# Fitting a nanobody to an L7Ae-family protein

The surface this nanobody covers includes an exposed strand edge, neighbouring helices and a loop bearing aromatic and aliphatic side chains. The target is a bacterial protein containing a ribosomal protein L7Ae/L30e/S12e/Gadd45 domain.

Target sequence: MDDIIRLAYKAGKLSIGRTQVMKSINRSKLIIMTYDFSSKEKFVKMFKKLGKSFLIIKKSKFQLGEVLNRDEVGIISINDENFFKLLKRRLEDDMVGCWAGSELSWDSKQ

Starting nanobody: QVQLQESGGGSVQAGGSLTLSCAASGYTIAPSNGGWFRQAPGKENEGVAAINLFDGTTTYADSVKGRFTISRDNAKDTVYLRMNSLKPEDTAIYYCASIFSIFGAGLKKTYWGQGTQVTVSS

Modelled complex:
């Protein structure tokens, strides 16, 4: 995952931080937030309303900053369809062995 | 590799209380939802309670509303099920589940724990 984020950054396809992400929101293909991003719940509600894809990673703001050779980074956006597909495929491969079980009545809204 | 570890099961008399815990480890993206399912002997799996781990929204089966409470501690990667006013009908193997998804992108994977027995005596 970190390698794909770095490649997207080097290609000029990554927005970093709240301001850049919101300025680029129309181009956004995937928004990534850290588990300790301070406004996470507010931004999740907004991205759902805007119909934007997002996930939350098991990294701190400090750890994501290190991936990008910066201080703290709580939110980024991948603004390119090909980098998004590459990341999605990587995550699908890492999730091998999941139970694809019954349609859960409580999970129908997900 | 994602692992879910359940604890807190056991035997209790009707009217008693138990709290189940589900600790998750080994993931690179945060789960979007946590939940509890149960299977009584000879019956199908039944969803008990669910929580959205991003916004805290909860959902309960009608059979447990007002008696059971699902909660989370995201710092500990743990989901809890507090079960009050237990009835013999609540006797089952309880399974925790974690759901990992990219919201809006069609990727959804569910991981299950191994189960913990809850037995409620009349």
């Amino acid at each position: 995952m970190d390698d794909i984020i770095r490649l997207a950054y080097k290609a000029g396809k990554l927005s970093i931080g709240r301001t850049q992400v919101m300025k680029s929101i129309n181009r956004s293909k995937l928004i990534i937030m850290t588990y300790d991003f301070s406004s996470k719940e507010k931004f999740v509600k907004m991205f759902k309303k805007l119909g934007k894809s997002f996930l939350i990673i098991k990294k701190s703001k400090f750890q994501l900053g290190e991936v990008l050779n910066r201080d703290e980074v709580g939110i980024i956006s991948i603004n390119d369809e090909n980098f998004f597909k590459l990341l999605k495929r990587r995550l699908e491969d890492d999730m091998v062995g999941c139970w694809a079980g019954s349609e859960l009545s409580w999970d129908s809204k997900q | 590799q994602v692992q879910l570890q359940e604890s807190g099961g056991g035997s209790v008399q009707a009217g008693g209380s138990l709290t189940l815990s589900c600790a998750a480890s080994g993931y690179t993206i945060a789960p979007s939802n946590g939940g509890w399912f149960r299977q009584a002997p000879g019956k199908e799996n039944e969803g008990v309670a669910a929580i959205n781990l991003f916004d805290g929204t909860t959902t309960y089966a009608d059979s447990v509303k007002g008696r059971f409470t699902i909660s989370r501690d995201n710092a500990k990667d743990t989901v809890y099920l507090r079960m009050n006013s237990l009835k013999p009908e609540d006797t089952a193997i309880y399974y925790c589940a974690s759901i990992f998804s990219i919201f809006g992108a069609g990727l959804k994977k569910t991981y299950w724990g191994q189960g913990t027995q809850v037995t409620v005596s009349s």

Every structure and binding outcome here is computed, not measured. Each candidate is built on and compared with the incumbent, the best design so far. Numbering is sequential along each chain rather than following an antibody scheme. Residues are the binder's unless marked as the target's, and CDR1, CDR2 and CDR3 are its binding loops.

## Gly35→Ile, Phe100→Leu and Ile102→Lys

Problem: Do these substitutions leave predicted binding better or worse?

Solution: Worse, and the model cannot place the binder reliably. Originally, Gly35 in CDR1 grazes the target's Trp106, while in CDR3 Phe100 meets the target's Met95 and Ile102 its Leu55 and Leu91. Putting a charge against those leucines is plausibly costly, though any of the three could be responsible.

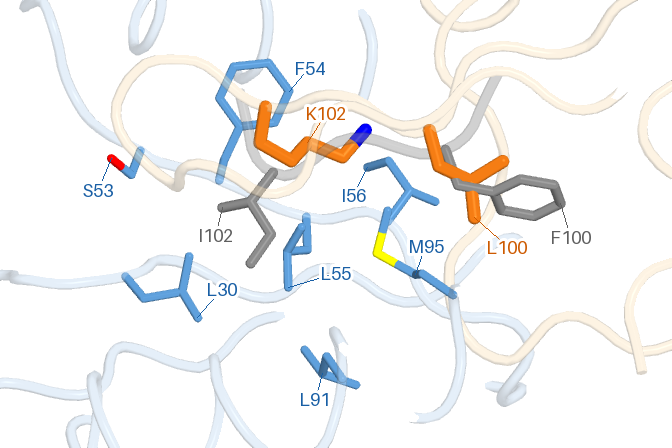
Ile102→Lys and Phe100→Leu near target Leu55, Leu91 and Met95, with old side chains gray, new ones orange and target residues blue. Only one of the repeated predictions is pictured each time, with dashes for its possible hydrogen bonds; the text goes by what most predictions agree on, which may be fewer bonds.

## Ile29→Gln and Leu107→Arg

Problem: Is modelled binding preserved, improved or reduced by this pair?

Solution: Reduced, with no dependable pose. Ile29 in CDR1 lies against the target's Leu55, Leu91 and Met95, and Leu107 in CDR3 against its Glu92 and Met95. Polar replacements probably suit this largely greasy patch poorly.

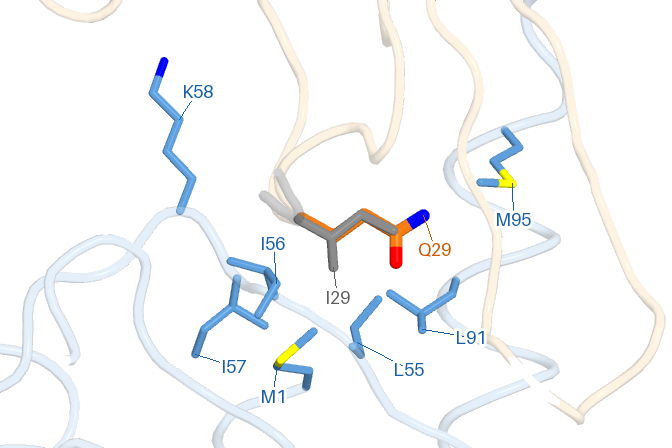
Ile29→Gln near target Leu55, Leu91 and Met95.

## Phe54→Trp, Ile99→Thr and Phe103→Tyr

Problem: In the model, does this trio tighten or loosen the complex?

Solution: It tightens it, and becomes the incumbent. Trp54 in CDR2 keeps the target's Phe54 and Ile56 and also reaches its Val44. In CDR3, Tyr103 preserves the old contacts, while Thr99 gives up packing against the target's Trp106. Wider hydrophobic coverage may help, but no substitution earns the credit alone.

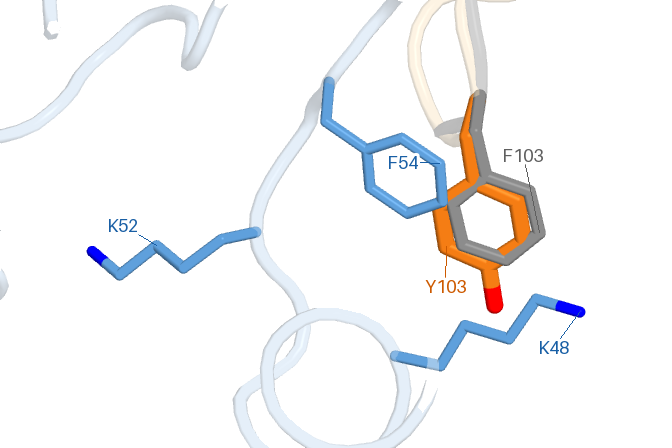
Phe103→Tyr beside target Lys48, Lys52 and Phe54.

## Gly56→His, Tyr103→Trp and Tyr111→Thr

Problem: Do these substitutions strengthen the binder's predicted hold?

Solution: No, it stays roughly level, so the incumbent remains. His56 in CDR2 hydrogen-bonds to the target's Glu41, which loses its salt bridge with framework Arg72. In CDR3, Trp103 additionally reaches the target's Gly51 and Lys52, but Thr111 only skims its Cys98, where tyrosine packed. Gains and losses may cancel.

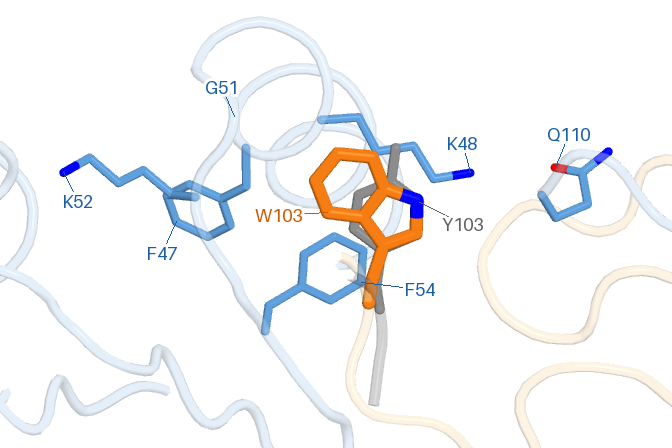
Tyr103→Trp near target Lys48, Gly51, Lys52 and Phe54.

## Trp54→Tyr, Ile102→Val and Lys108→Arg

Problem: Is this combination expected to enhance or reduce affinity?

Solution: Neither is expected, and it is set aside. Tyr54 covers the same target residues as tryptophan. The shorter Val102 keeps the target's Leu55 but loses its Leu91, and Arg108 in CDR3 hardly reaches the target. Each substitution conserves side-chain character, which may explain the tolerance.

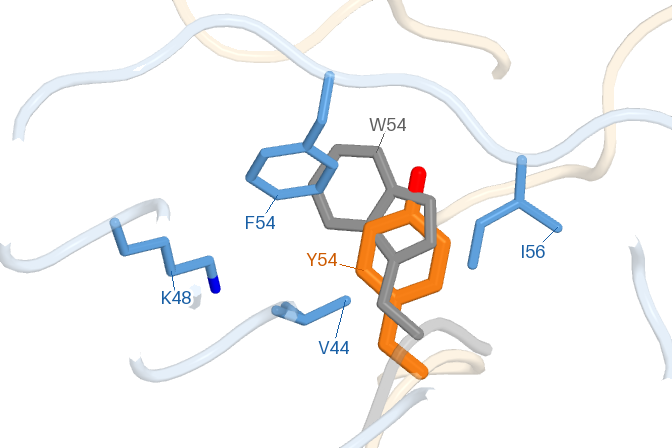
Trp54→Tyr beside target Val44, Phe54 and Ile56.

## Tyr27→Ser, Gly104→Thr and Leu107→Asp

Problem: Should I worry about what this trio does to binding?

Solution: Yes, binding is predicted to worsen, and the pose becomes uncertain. In the incumbent, Tyr27 in CDR1 rests on the target's Lys58, and the backbone of Gly104 in CDR3 bonds to its Ser53. Aspartate at 107 would bring negative charge beside the target's Glu92 while removing hydrophobic packing, one possible cause among several.

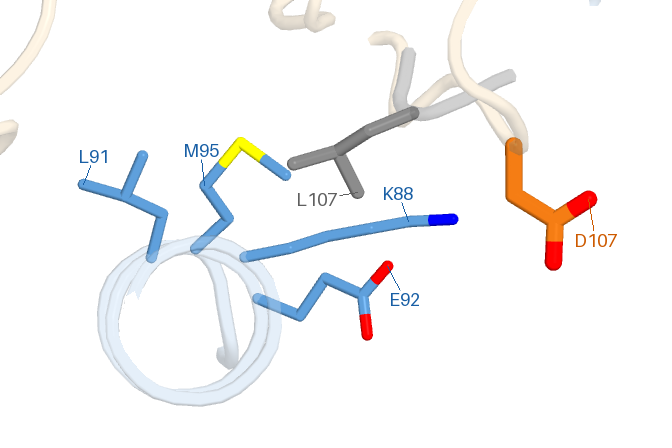
Leu107→Asp near target Leu91, Glu92 and Met95.

## Ala105→Leu

Problem: Does Ala105→Leu leave predicted binding better or worse?

Solution: Neither, so alanine stays. This CDR3 position trades a backbone hydrogen bond to the target's Lys88 for packing against its Ser53 and Phe84. Leu107 and Lys109 also slip off the target's Met95, perhaps offsetting the new contact.

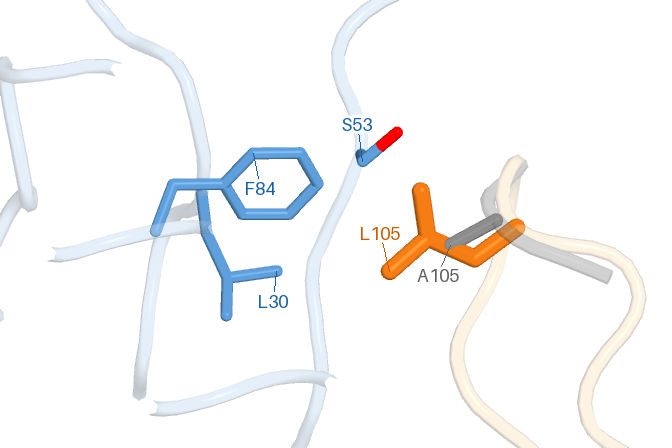
Ala105→Leu beside target Ser53 and Phe84.

## Ala97→Leu

Problem: Is modelled binding preserved, improved or reduced following Ala97→Leu?

Solution: Preserved, leaving the incumbent in place. At the base of CDR3, leucine turns a glancing contact with the target's Leu104 into proper packing. The two hydrophobic side chains are compatible, but the extra contact apparently adds little.

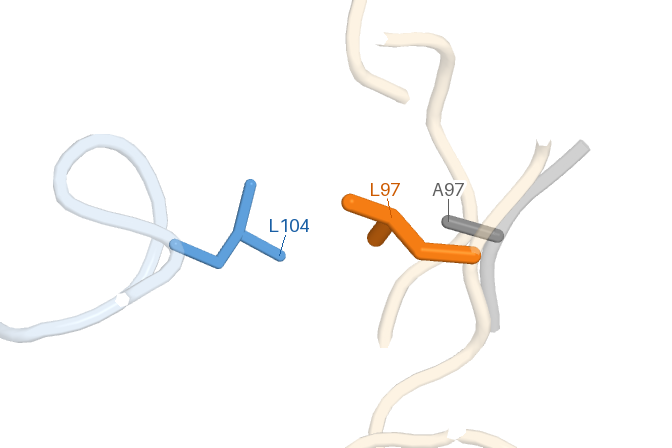
Ala97→Leu beside target Leu104.

## Tyr27→Met and Gly34→Met

Problem: In the model, does this CDR1 pair tighten or loosen the complex?

Solution: It tightens it, and both substitutions carry forward. Where tyrosine lay on the target's Lys58, flexible Met27 settles against its Asp94 and Met95. Met34 finds no lasting partner, whereas glycine grazed the target's Leu104. Met27 offers the more visible explanation, although Met34 could act through loop shape.

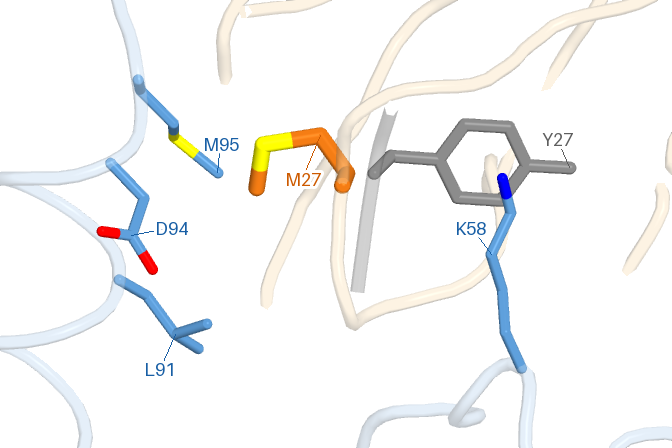
Tyr27→Met near target Lys58, Asp94 and Met95.

## Gly35→Asn

Problem: Does Gly35→Asn strengthen the predicted hold on the target?

Solution: No, it stays about the same, and glycine is kept. Glycine has no stable target contact here, and asparagine merely brushes the target's Leu104, a side chain that offers its amide no hydrogen bond.

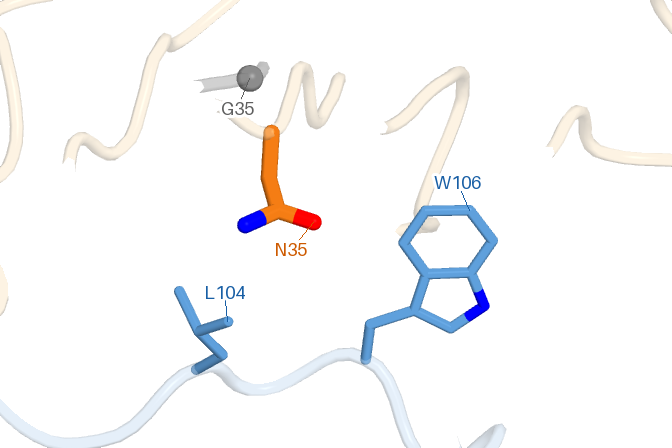
Gly35→Asn near target Leu104 and Trp106.

## Trp54→Tyr

Problem: Is Trp54→Tyr alone expected to enhance or reduce affinity?

Solution: It is expected to do neither, so tryptophan remains. Both rings cover the target's Val44, Phe54 and Ile56, suggesting that either aromatic fills this hydrophobic site adequately.

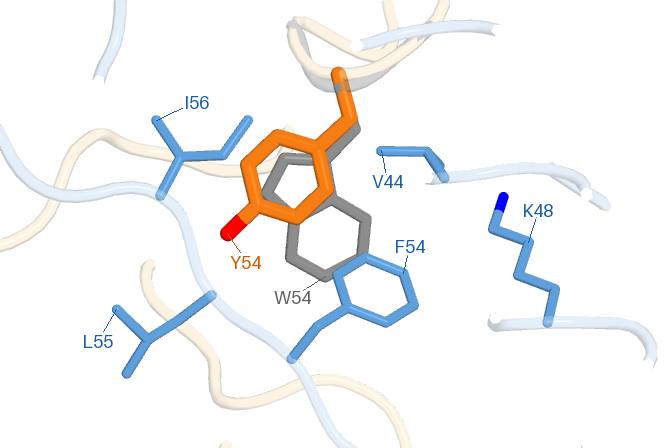
Trp54→Tyr against target Val44, Phe54 and Ile56.

## Ile29→Asp

Problem: Should I worry about binding with Ile29→Asp?

Solution: Yes, predicted binding is far worse, and no convincing pose emerges. Isoleucine sits against the target's Leu55 and Leu91. Aspartate would shed water there without a charged partner among those leucines, a likely penalty that also fits the earlier setback involving polar Gln29.

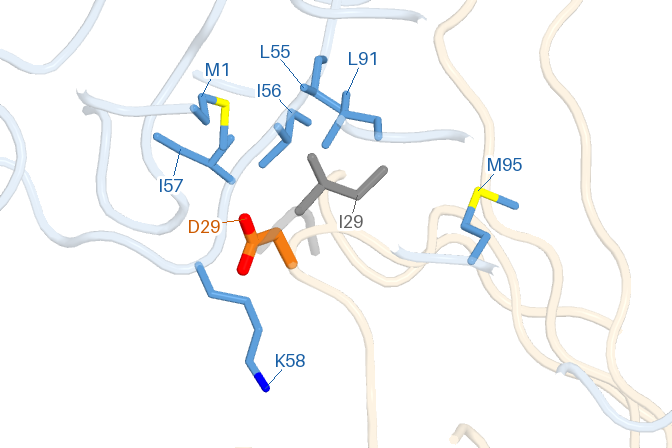
Ile29→Asp near target Leu55 and Leu91.

## Thr59→Gln, Ala97→Gly and Leu107→Gly

Problem: Do these substitutions leave modelled binding better or worse?

Solution: Worse. Position 59 in CDR2 stays marginal near the target's Trp106, and position 97 has no persistent contact before or after. Gly107 forfeits leucine's packing on the target's Lys88, Glu92 and Met95, while Met27 leaves its Asp94 and Ile102 its Leu91. Removing Leu107 is the likeliest cause, though it is not isolated.

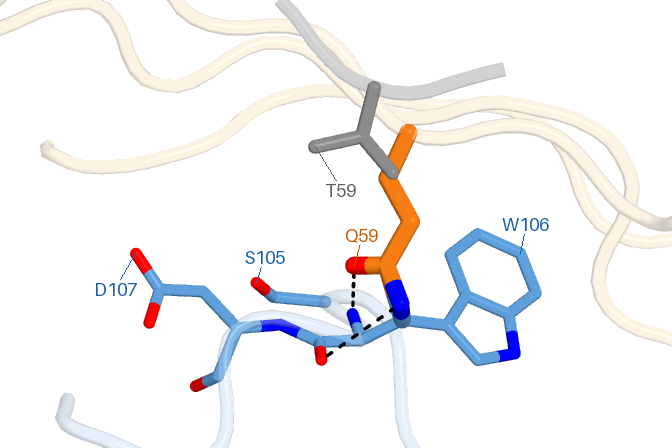
Thr59→Gln near target Trp106 and Asp107.

## Ala30→Leu

Problem: Is predicted binding preserved, improved or reduced following Ala30→Leu?

Solution: Improved, making this the incumbent. Like alanine, Leu30 in CDR1 pairs its backbone with the target's Ile56 and packs against that residue. Asp55 loses its salt bridge to the target's Lys48. The contacts do not explain the gain, although leucine may bury more hydrophobic surface.

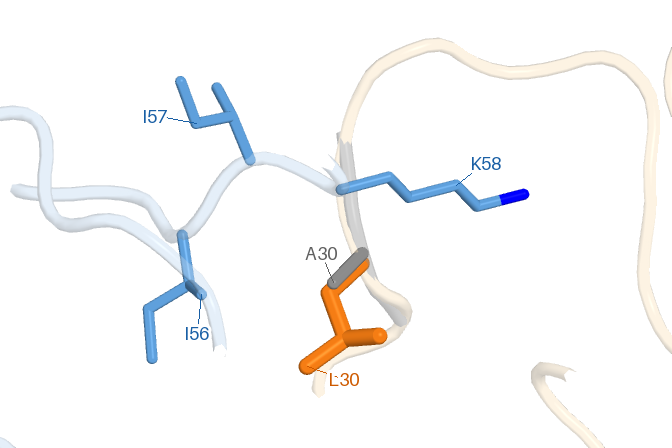
Ala30→Leu beside target Ile56, Ile57 and Lys58.

## Asn33→Ala and Ile102→Val

Problem: In the model, does this pair tighten or loosen the complex?

Solution: Neither, and the incumbent stands. Ala33 in CDR1 loses asparagine's contact with the target's Trp106. Val102 retains the target's Leu55 but lets go of its Lys88 and Leu91. Leu107 picks up that leucine, possibly compensating.

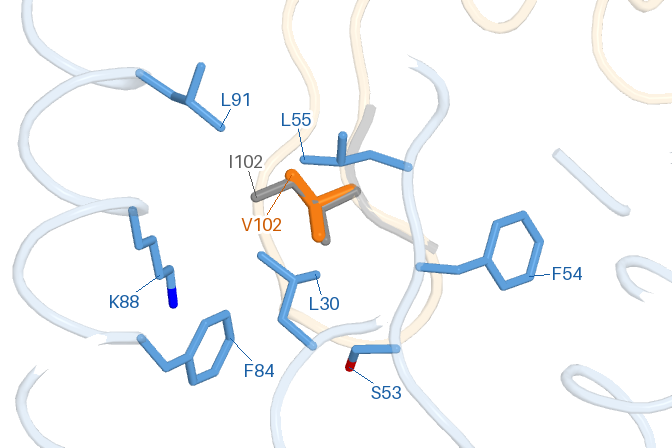
Ile102→Val near target Leu55, Lys88 and Leu91.

## Phe100→Val

Problem: Does Phe100→Val strengthen the predicted hold?

Solution: No, it weakens it. Valine packs against the target's Met95, which phenylalanine only grazes in the incumbent. However, Met27 loses the target's Asp94 and Met95, along with a backbone hydrogen bond to its Lys58. The ring may therefore matter by supporting neighbouring CDR1.

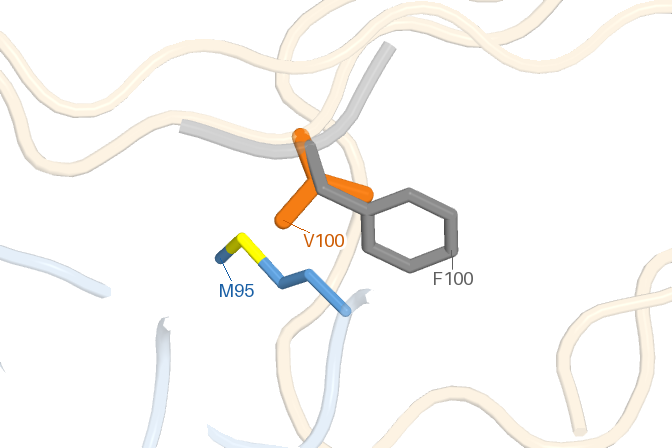
Phe100→Val beside target Met95.

## Asn33→Ala

Problem: Is Asn33→Ala alone expected to enhance or reduce affinity?

Solution: Neither is expected, so asparagine stays. Packing on the target's Trp106 gives way to a faint touch on its Asp107. Gly104 also loses its bond to the target's Ser53, and Tyr111 its contact with the target's Cys98. These contacts appear dispensable here.

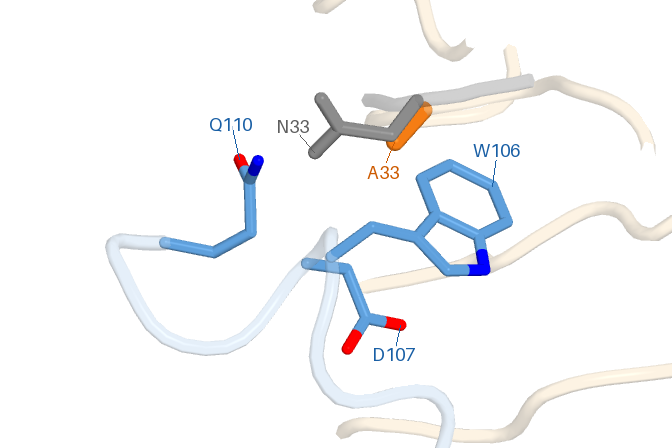
Asn33→Ala near target Trp106 and Asp107.

## Lys108→Arg

Problem: Should I worry about binding with Lys108→Arg?

Solution: No, predicted binding is about unchanged, and lysine is kept. Both positive side chains only skim the target's loop around Asp107, probably remaining mostly in water. Framework Asp77 loses its salt bridge to the target's Lys58 without evident cost.

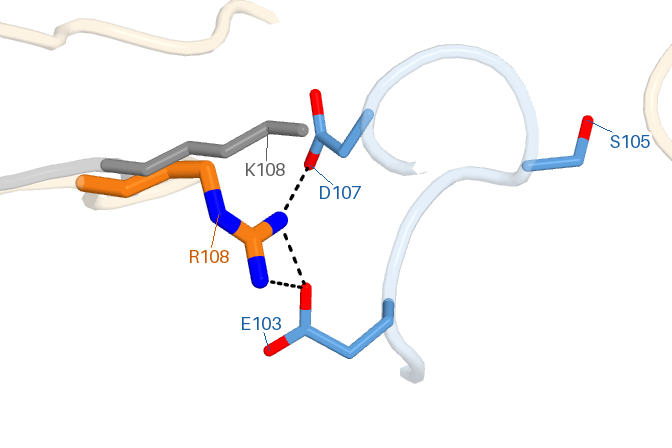
Lys108→Arg near target Glu103, Ser105 and Asp107.

## Leu30→Tyr and Ala105→Leu

Problem: Does this pair leave predicted binding better or worse?

Solution: Worse. Tyr30 keeps the backbone pairing and adds the target's Tyr35 and Ile57, while Leu105 packs on its Ser53, Phe84 and Lys88. Yet Met27 loses the target's Asp94 and Met95 and its backbone bond to the target's Lys58. Leu105 alone was neutral on an earlier incumbent, so the bulky tyrosine may be displacing CDR1.

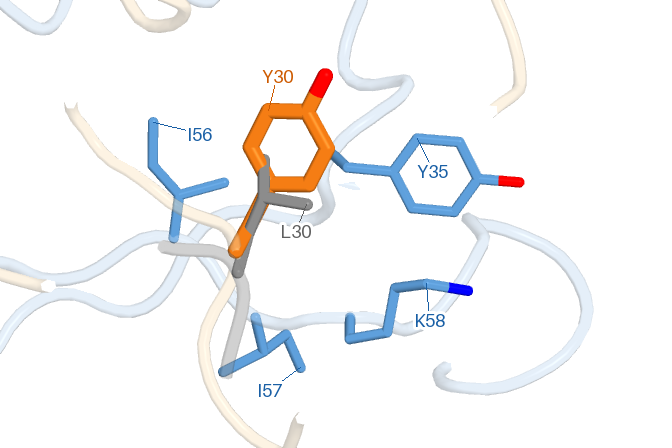
Leu30→Tyr near target Tyr35, Ile56 and Ile57.

## The final design

The best design is the Ala30→Leu candidate, which also carries Tyr27→Met, Gly34→Met, Phe54→Trp, Ile99→Thr and Phe103→Tyr. It is predicted to bind far better than the starting nanobody, with a confidently modelled interface.

Final sequence: QVQLQESGGGSVQAGGSLTLSCAASGMTILPSNMGWFRQAPGKENEGVAAINLWDGTTTYADSVKGRFTISRDNAKDTVYLRMNSLKPEDTAIYYCASTFSIYGAGLKKTYWGQGTQVTVSS

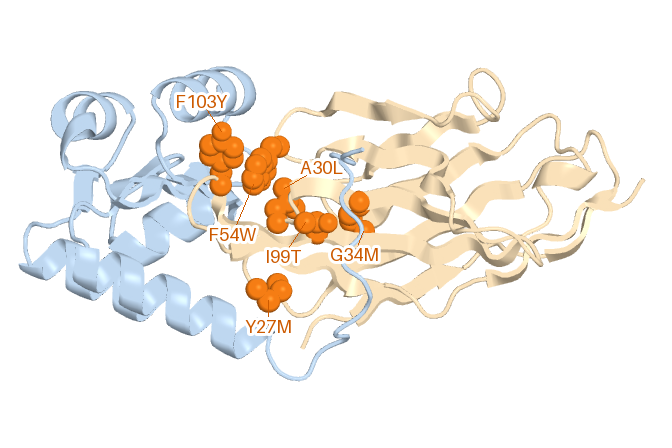
The whole final complex, with the target pale blue, the binder pale orange and side chains that differ from the start as orange spheres.

## What this target wants from a binder

The predictions favor backbone pairing with the target's exposed strand: Tyr103 with its Phe54, Leu30 with its Ile56, and Thr28 with its Lys58. Around that pairing they favor leucine at 30, tryptophan or tyrosine at 54, and an aromatic ring at 103.

They also favor hydrophobic cover over the target's Leu55, Leu91 and Met95. Ile29 has the clearest support, alongside isoleucine or valine at 102 and leucine at 107. Met27 and Phe100 are worth keeping together, since Met27 loses contacts in several candidates predicted to be weaker. Framework Phe37 and Trp112 cover the target's loop around Leu104 and Trp106, though neither is varied here.

Above all, the predictions argue against aspartate at 29, and they disfavor valine at 100. Charge at 102 or 107, glycine at 107, glutamine at 29 and tyrosine at 30 also look risky, although each appears only in combinations. Substitutions at 33, 35, 97, 105 and 108 bring no predicted gain when made alone, even where they add contacts.